# Shaping a minibinder against an archaeal DUF371 protein

The target is a DUF371 domain-containing protein from a Thermoproteota archaeon, possibly one domain of a longer chain: MRFHSEAAFAVRARGHPNVRARHRTTMEVTRDDYLTERGDCILAIEADAACSDVPDWLREHLRSGGWVLIELEVETEGGGGGEAFSFRARGDPRLTLASDRSIVIRRSSYVDDRTLAVLAEAAAADVPRSMVRALRAGARLTLTVRPLVGGAGAEGDHRNP

The starting design is a 63-residue minibinder: DSDEFKAYLRQLDTAAAYRLGRQILARIEAAQRSGQRPAQDDEFILEDFIDYLDENGIEFDNQ

Modelled complex:
């Protein structure tokens, strides 16, 4: 579980006053430049990348069923360091990674063109409320995906020196 | 409203709820095939529907 590859896929986006982050099974970032009040799973809009932008090396890892570390970082006003929240999720051979519009991470095993990862250990409702408040105020979000190597998931910890 | 929609789904029997989910998915897929962006609210409704199925232990076959 413990290898954080230096290779990472990063998506930058921004919050919106309608961010609620109350959905219990998904989270999403979208290239859309708007967010309706119904969007309980959306954390950020105007994303600079979507599933179709996932590089080949990460696409191969995800489609092999590999685990990833998802990290969300939200800037703080005043520049006093951002808040971060991380969790694990898994790829799946059914992933198409074809959406050019958004990235969805799911606790369930449901797959569509927007799905980047499944069996996630967190969803929108698990994001700390302090981060959600910042996103509602328009803070920027960075979503980072790093492949995990060596027995991620529910098994024991693996550490490399 | 996600909470209102989920309450509505709970009033339906499972077969009716499943058919509604299939109708929403069909609308999203039709938009994609015509090169149009699916309506944002349709995608949000689908997410709530998937959440409903998961809460009730029901698999949703999309492939």

The site is built mostly from target loops and is rich in charge, with arginines such as R38, R101, R106 and R114 lying among acidic residues. The binder meets it chiefly with its second helix. There, binder E43 and E47 form salt bridges to target arginines, and binder F44 rests against the target loop around R38 and G39. Farther along, binder I50, F60 and N62 gather around target Y110.

All structures and binding effects described here are calculated, not measured. Each variant is made from the running best and compared with it.

## The charged patch around target D32 and R101

The D1S/Q40R variant is predicted to bind more tightly than the starting design. Binder Q40, in the second helix, hydrogen-bonds to target D32 and to the backbone of Y34 and T36. Arginine trades these bonds for salt bridges with target E28 and D32 and a hydrogen bond to T30. Reaching these acids plausibly outweighs the cost of lying near target R101 and R114. Binder residue 1 only grazes the target as aspartate and has no lasting contact as serine, so the arginine is the likelier cause, though it is not tested alone. Both swaps enter the running best.

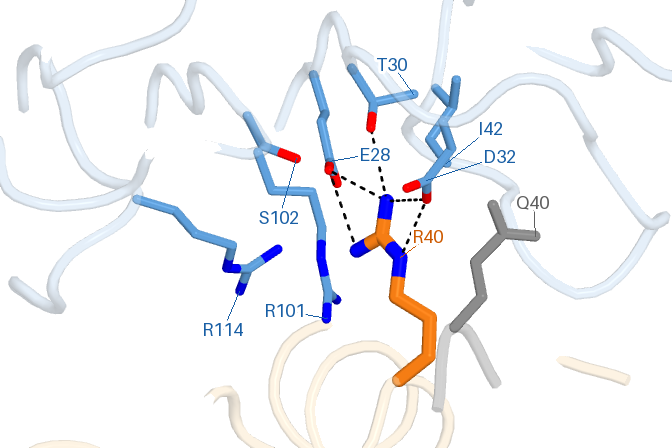
The Q40R swap near target E28, T30 and D32, with the old side chain in gray, the new one in orange and target residues in blue. The close-ups each come from a single predicted structure, whose polar contacts are dashed; some don't hold up in repeat predictions, and the text doesn't count them.

L25F/R40L is strongly disfavored by the calculation, which finds no reliable placement for the binder. Leucine cannot make the salt bridges of binder R40, and phenylalanine adds bulk where binder L25, in the first helix, lies against target Y110. Without a trustworthy structure, either explanation is an inference.

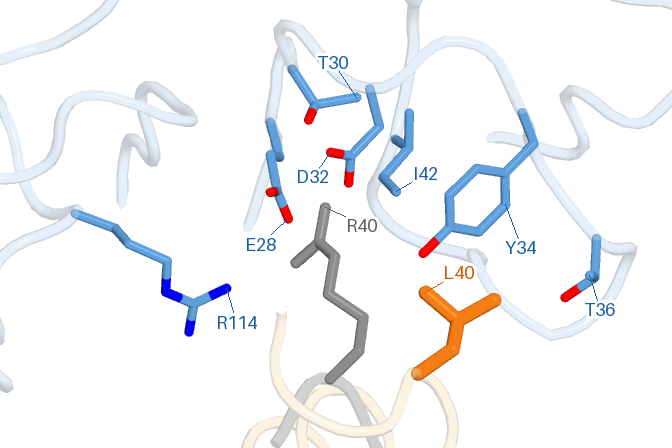
The R40L swap beside target E28, T30 and D32.

E43L/F44H is predicted to bind more weakly. Leucine at binder position 43 still leans on target R114, but the glutamate's salt bridges to R101 and R114 are gone. Binder F44 covers target R38, G39 and I42, whereas the smaller, more polar histidine keeps only R38. Either loss could account for the result.

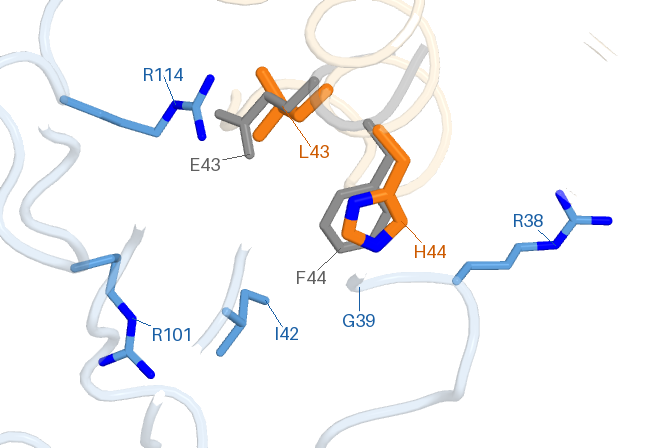
The E43L and F44H swaps among target R38, G39, I42, R101 and R114.

The calculation also disfavors P38D/E43Y. Binder P38, in the loop before the second helix, brushes target R101, and aspartate finds no stable partner there. Tyrosine at binder position 43 packs against target R114 but forms no salt bridge. As with leucine, this suggests that packing is a poor substitute for negative charge between these arginines.

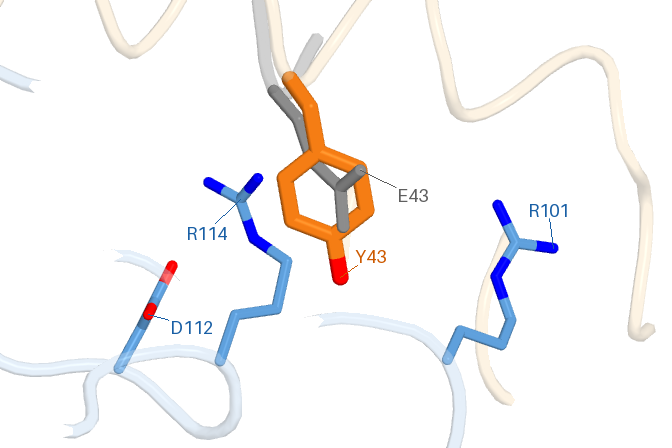
The E43Y swap near target R101, D112 and R114.

With P38W/E47N, predicted binding is weaker and the binder's position becomes uncertain. In the running best, binder E47 pairs with target R106 and R114 while its backbone hydrogen-bonds to H23. Asparagine is shorter and neutral, so it could not keep the salt bridges. A tryptophan in place of binder P38 might also disturb the loop.

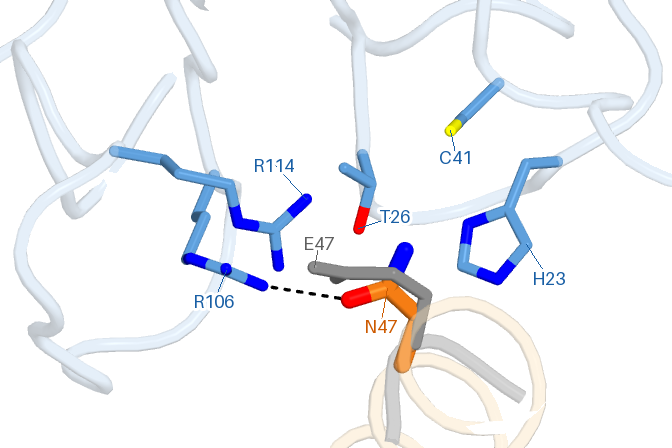
The E47N swap near target H23, R106 and R114.

## The first helix and the flanks of the site

D3Q/I28M is predicted to bind more weakly. Both positions lie in the binder's first helix, and neither holds a steady contact with the target before or after. Binder D51 loses a hydrogen bond to the backbone of target T25, but the contacts offer no direct explanation.

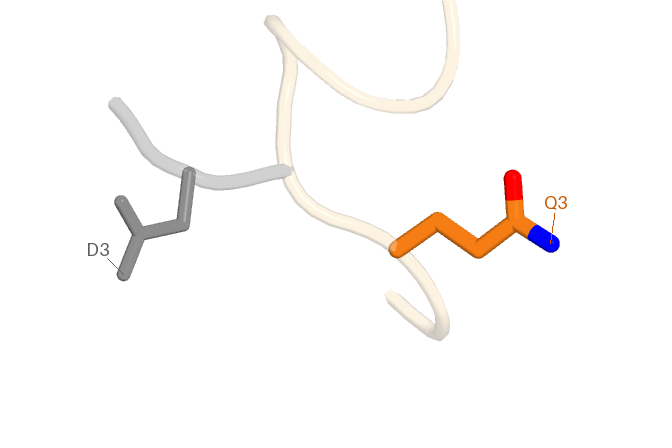
The D3Q swap, with the old binder overlaid on the new pose and no target residue near enough to draw.

L25F/Q32K leaves predicted binding essentially unchanged, and the running best stands. Lysine at binder position 32 forms a salt bridge with target D113, which glutamine only skims. Meanwhile, phenylalanine at binder position 25 largely loses the leucine's packing on target Y110, so gain and loss may cancel. That L25F is tolerated here points to R40L as the main problem in the earlier L25F/R40L variant.

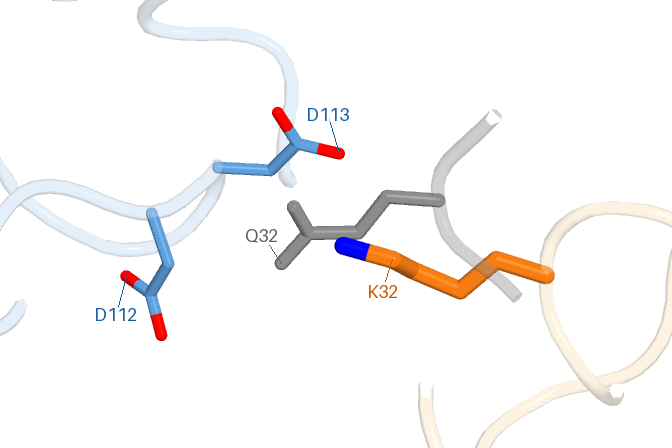
The Q32K swap beside target D112 and D113.

S1D/F44W is disfavored by the calculation. Restoring aspartate at binder position 1 brings only glancing contact with target R20 and R38. Tryptophan covers the same target residues as binder F44, namely R38, G39 and I42, so its extra bulk finds no new partner. It may also shift the binder, since binder L25 leaves target Y110 and binder R40 loses its bond to target T30.

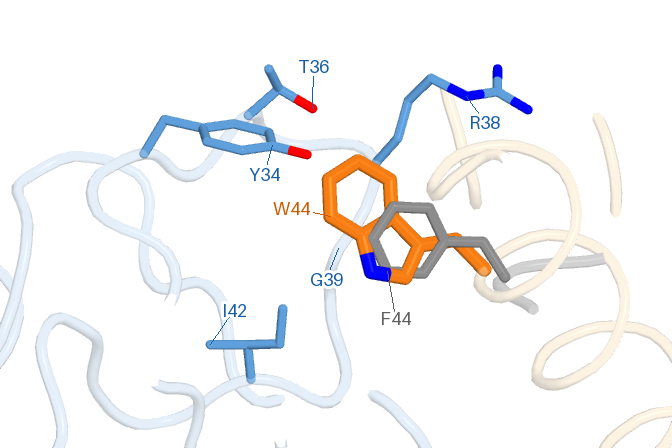
The F44W swap against target R38, G39 and I42.

Weaker binding is predicted for R37E/I50N as well. Binder R37, in the loop between the helices, pairs with target D100 while lying against the like-charged R101. Glutamate reverses the arrangement, pairing with R101 and sitting near D100, so it exchanges one repulsion for another. In the second helix, asparagine gives up the packing of binder I50 on target Y110, and binder F60 loses that ring too. The lost nonpolar contact is a plausible cause, though the two swaps cannot be separated.

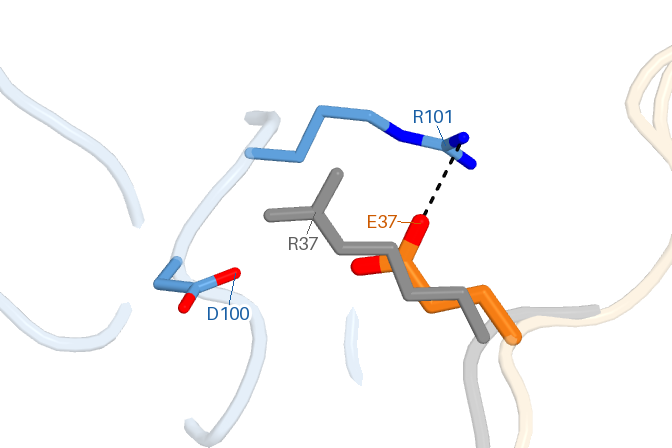
The R37E swap next to target D100 and R101.

## Around target Y110

L25E/L46I is predicted to bind far more tightly. Both binder positions, one on each helix, pack on target Y110 before and after, so their own contacts do not explain so large an effect. New hydrogen bonds appear elsewhere: binder Q32 to the backbone of target D113, the backbone of binder P38 to target R101, and binder E47 to target T26. Binder R40 and D48 lose theirs to target T30 and H23, respectively. The helices may settle differently, and the added negative charge may suit an arginine-rich surface. The pair is carried forward.

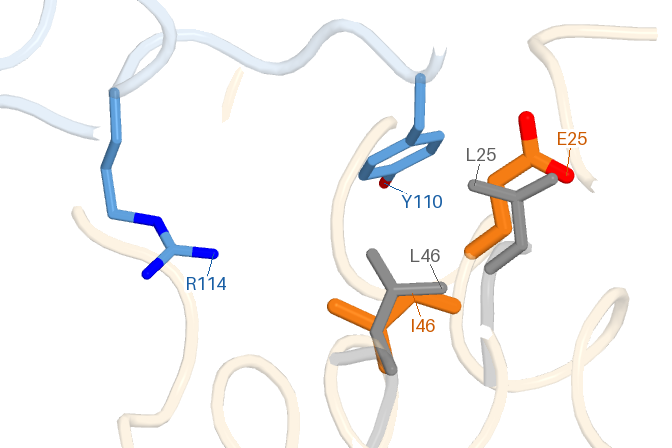
The L25E and L46I swaps near target Y110 and R114.

The calculation favors D48F/D61F, which becomes the running best. In the binder's tail, D61 makes only light contact with the target, whereas phenylalanine packs on target S109. The backbone of neighboring binder N62 also gains a hydrogen bond to target R94. In the second helix, binder F48 gives up the aspartate's salt bridge with target R38 and merely grazes H23. A better seated tail may outweigh that loss.

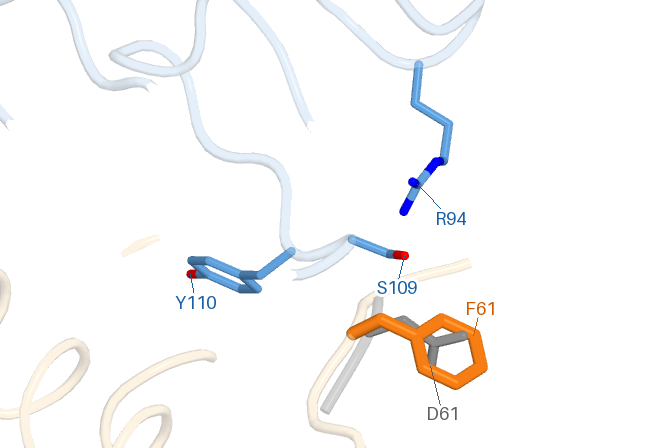
The D61F swap near target R94, S109 and Y110.

## From target H23 to S109 and D113

E47F/E59N is predicted to bind much more weakly, and no dependable pose emerges. Phenylalanine can replace neither the salt bridges of binder E47 to target R106 and R114 nor its hydrogen bond to T26. In the tail, the swap removes the glutamate at binder position 59 that bonds to target S109. Both variants that replace E47 lose a clear pose, which suggests an anchoring role, although each carries a second swap.

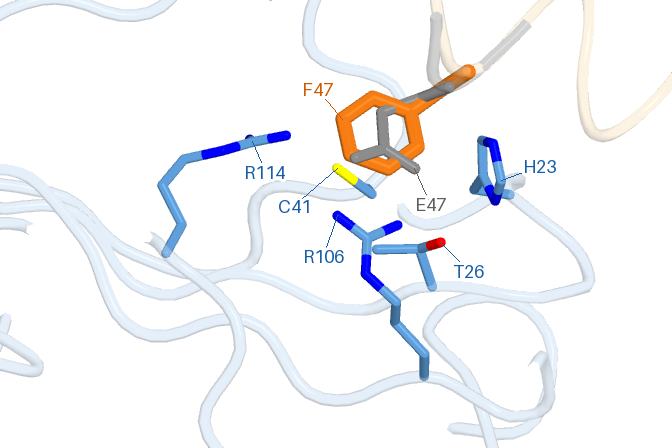
The E47F swap near target H23, T26, R106 and R114, with the variant overlaid on the earlier design's pose.

Q32K/E55Q is disfavored by the calculation. Lysine again forms a salt bridge with target D113, but it now displaces a glutamine that packs on that residue and bonds to its backbone. Glutamine at binder position 55 gains packing on target R24, while the tail loses contacts with target S109 and R94. Neither variant containing Q32K comes out ahead, so adding a salt bridge does not guarantee a gain.

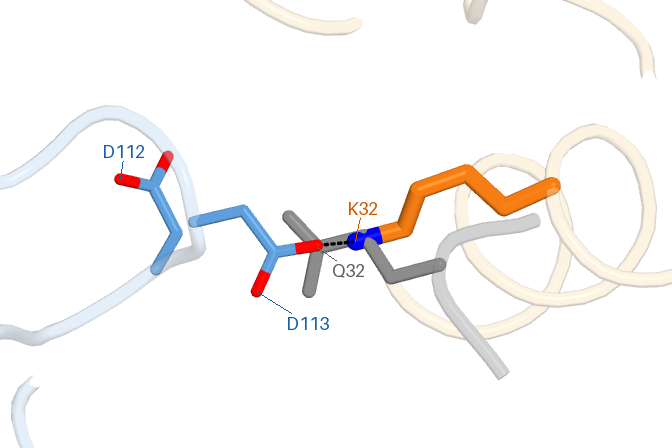
The Q32K swap with target D112 and D113.

D51S/Q63E makes no appreciable difference to predicted binding and is not kept. Binder D51, in the second helix, lies against target H23 and R24. Serine keeps only H23, while binder E55 takes up packing on R24. The terminal binder residue 63 has no lasting contact in either form. Position 51 appears not to need a negative charge.

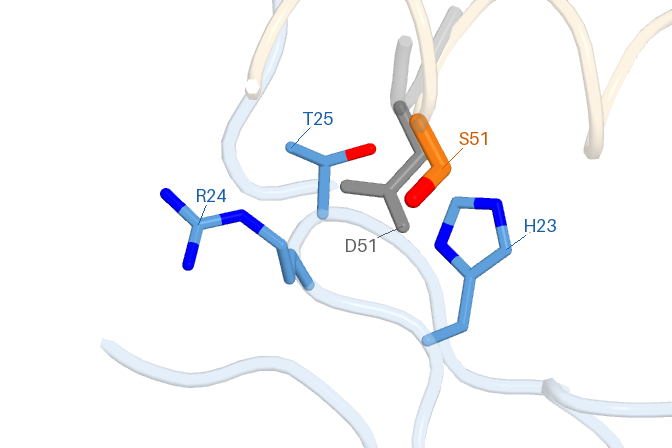
The D51S swap beside target H23, R24 and T25.

T14L/D51N is predicted to bind more tightly. Asparagine keeps the aspartate's packing on target H23 and R24 and adds a hydrogen bond to the R24 backbone. An amide can donate a hydrogen bond, which a charged carboxylate cannot, and that may be its advantage. Binder D54 and E55 also settle against target R24. Binder position 14, in the first helix, stays clear of the target, though an indirect contribution is possible. Both swaps join the running best.

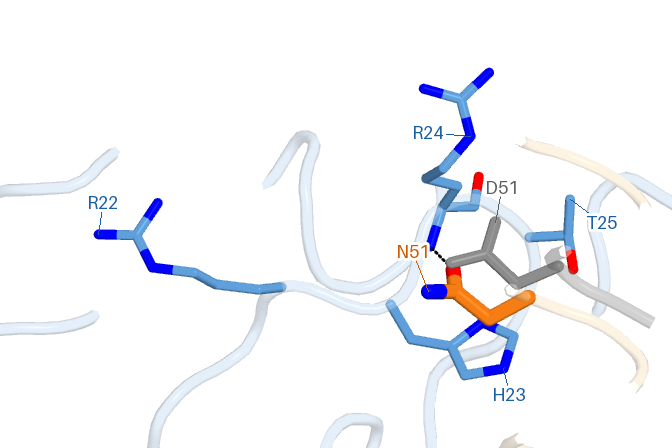
The D51N swap along target R22, H23, R24 and T25.

For R37A/E59Q, the calculation predicts much weaker binding. Alanine loses the salt bridge of binder R37 to target D100 and most of its contact with R101. Glutamine at binder position 59 fails to keep the hydrogen bond to target S109. Binder N51 also loses its bond to the backbone of target R24, so the disruption seems to spread across the interface.

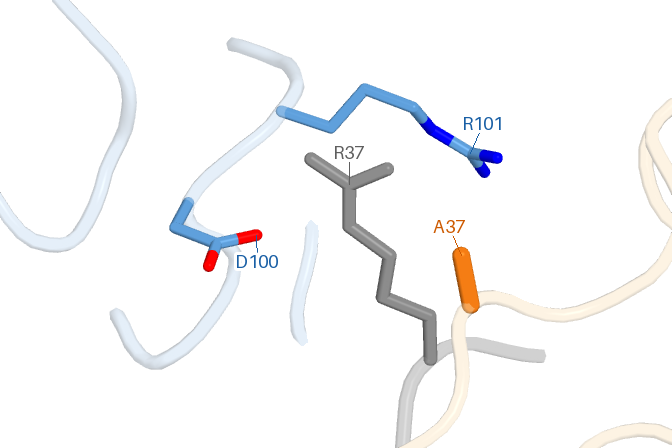
The R37A swap near target D100 and R101.

D54E/E59Y is also strongly disfavored. Binder D54, in the second helix, packs on target R24 and T25 and forms a salt bridge with R24. The longer glutamate carries the same charge but lies against target S108 instead. Tyrosine at binder position 59 makes no steady contact, and binder N51 comes away from target R24. Every variant that replaces E59 fares far worse, which suggests that this glutamate matters, although it is never changed alone.

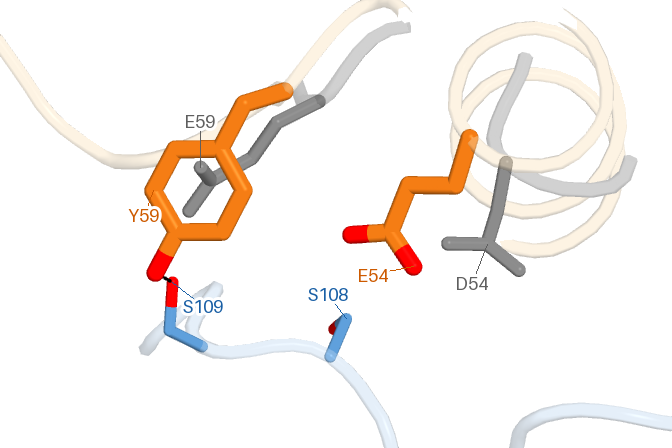
The D54E and E59Y swaps near target S108 and S109, with the old binder overlaid on the new pose.

## The interface as a whole

The best design carries D1S/T14L/L25E/Q40R/L46I/D48F/D51N/D61F. It is predicted to bind far more tightly than the starting design, with a confidently modelled interface.

Its sequence is: SSDEFKAYLRQLDLAAAYRLGRQIEARIEAAQRSGQRPARDDEFIIEFFINYLDENGIEFFNQ

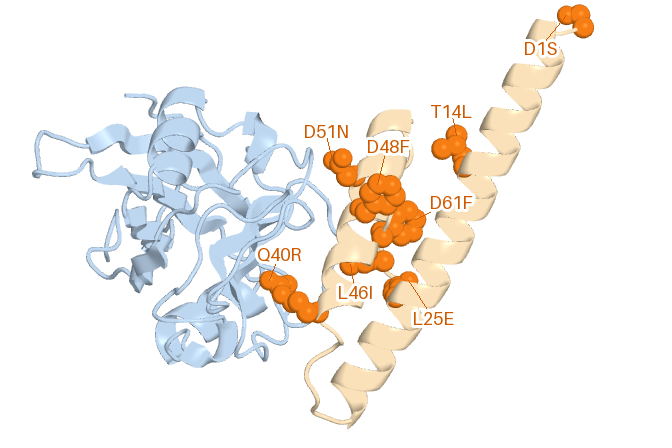
The whole final complex, with the target in pale blue, the binder in pale orange and the side chains that differ from the start as orange spheres.

Because the swaps come in pairs, lessons about single positions remain inferences. The predictions favor a second helix whose charges match the target locally: arginine at binder position 40 for target E28 and D32, and glutamates at binder positions 43 and 47 for target R101, R106 and R114. They also favor keeping binder R37 beside target D100.

For packing, the calculation prefers phenylalanine at binder position 44 on the target's R38 loop, and nonpolar binder I50 and F60 around target Y110. The best design also rests binder E25 and N62 on that ring. Along the edges, the favored side chains are polar: binder N51 and D54 at target R24, binder Q32 at target D113, and binder E59 at target S109.

The predictions argue against neutralizing binder positions 40, 43 or 47, replacing R37 or E59, exchanging F44 for histidine or tryptophan, making position 50 polar, or lengthening D54. Across this site, the favored side chains appear to match their partners in reach and shape as well as in charge.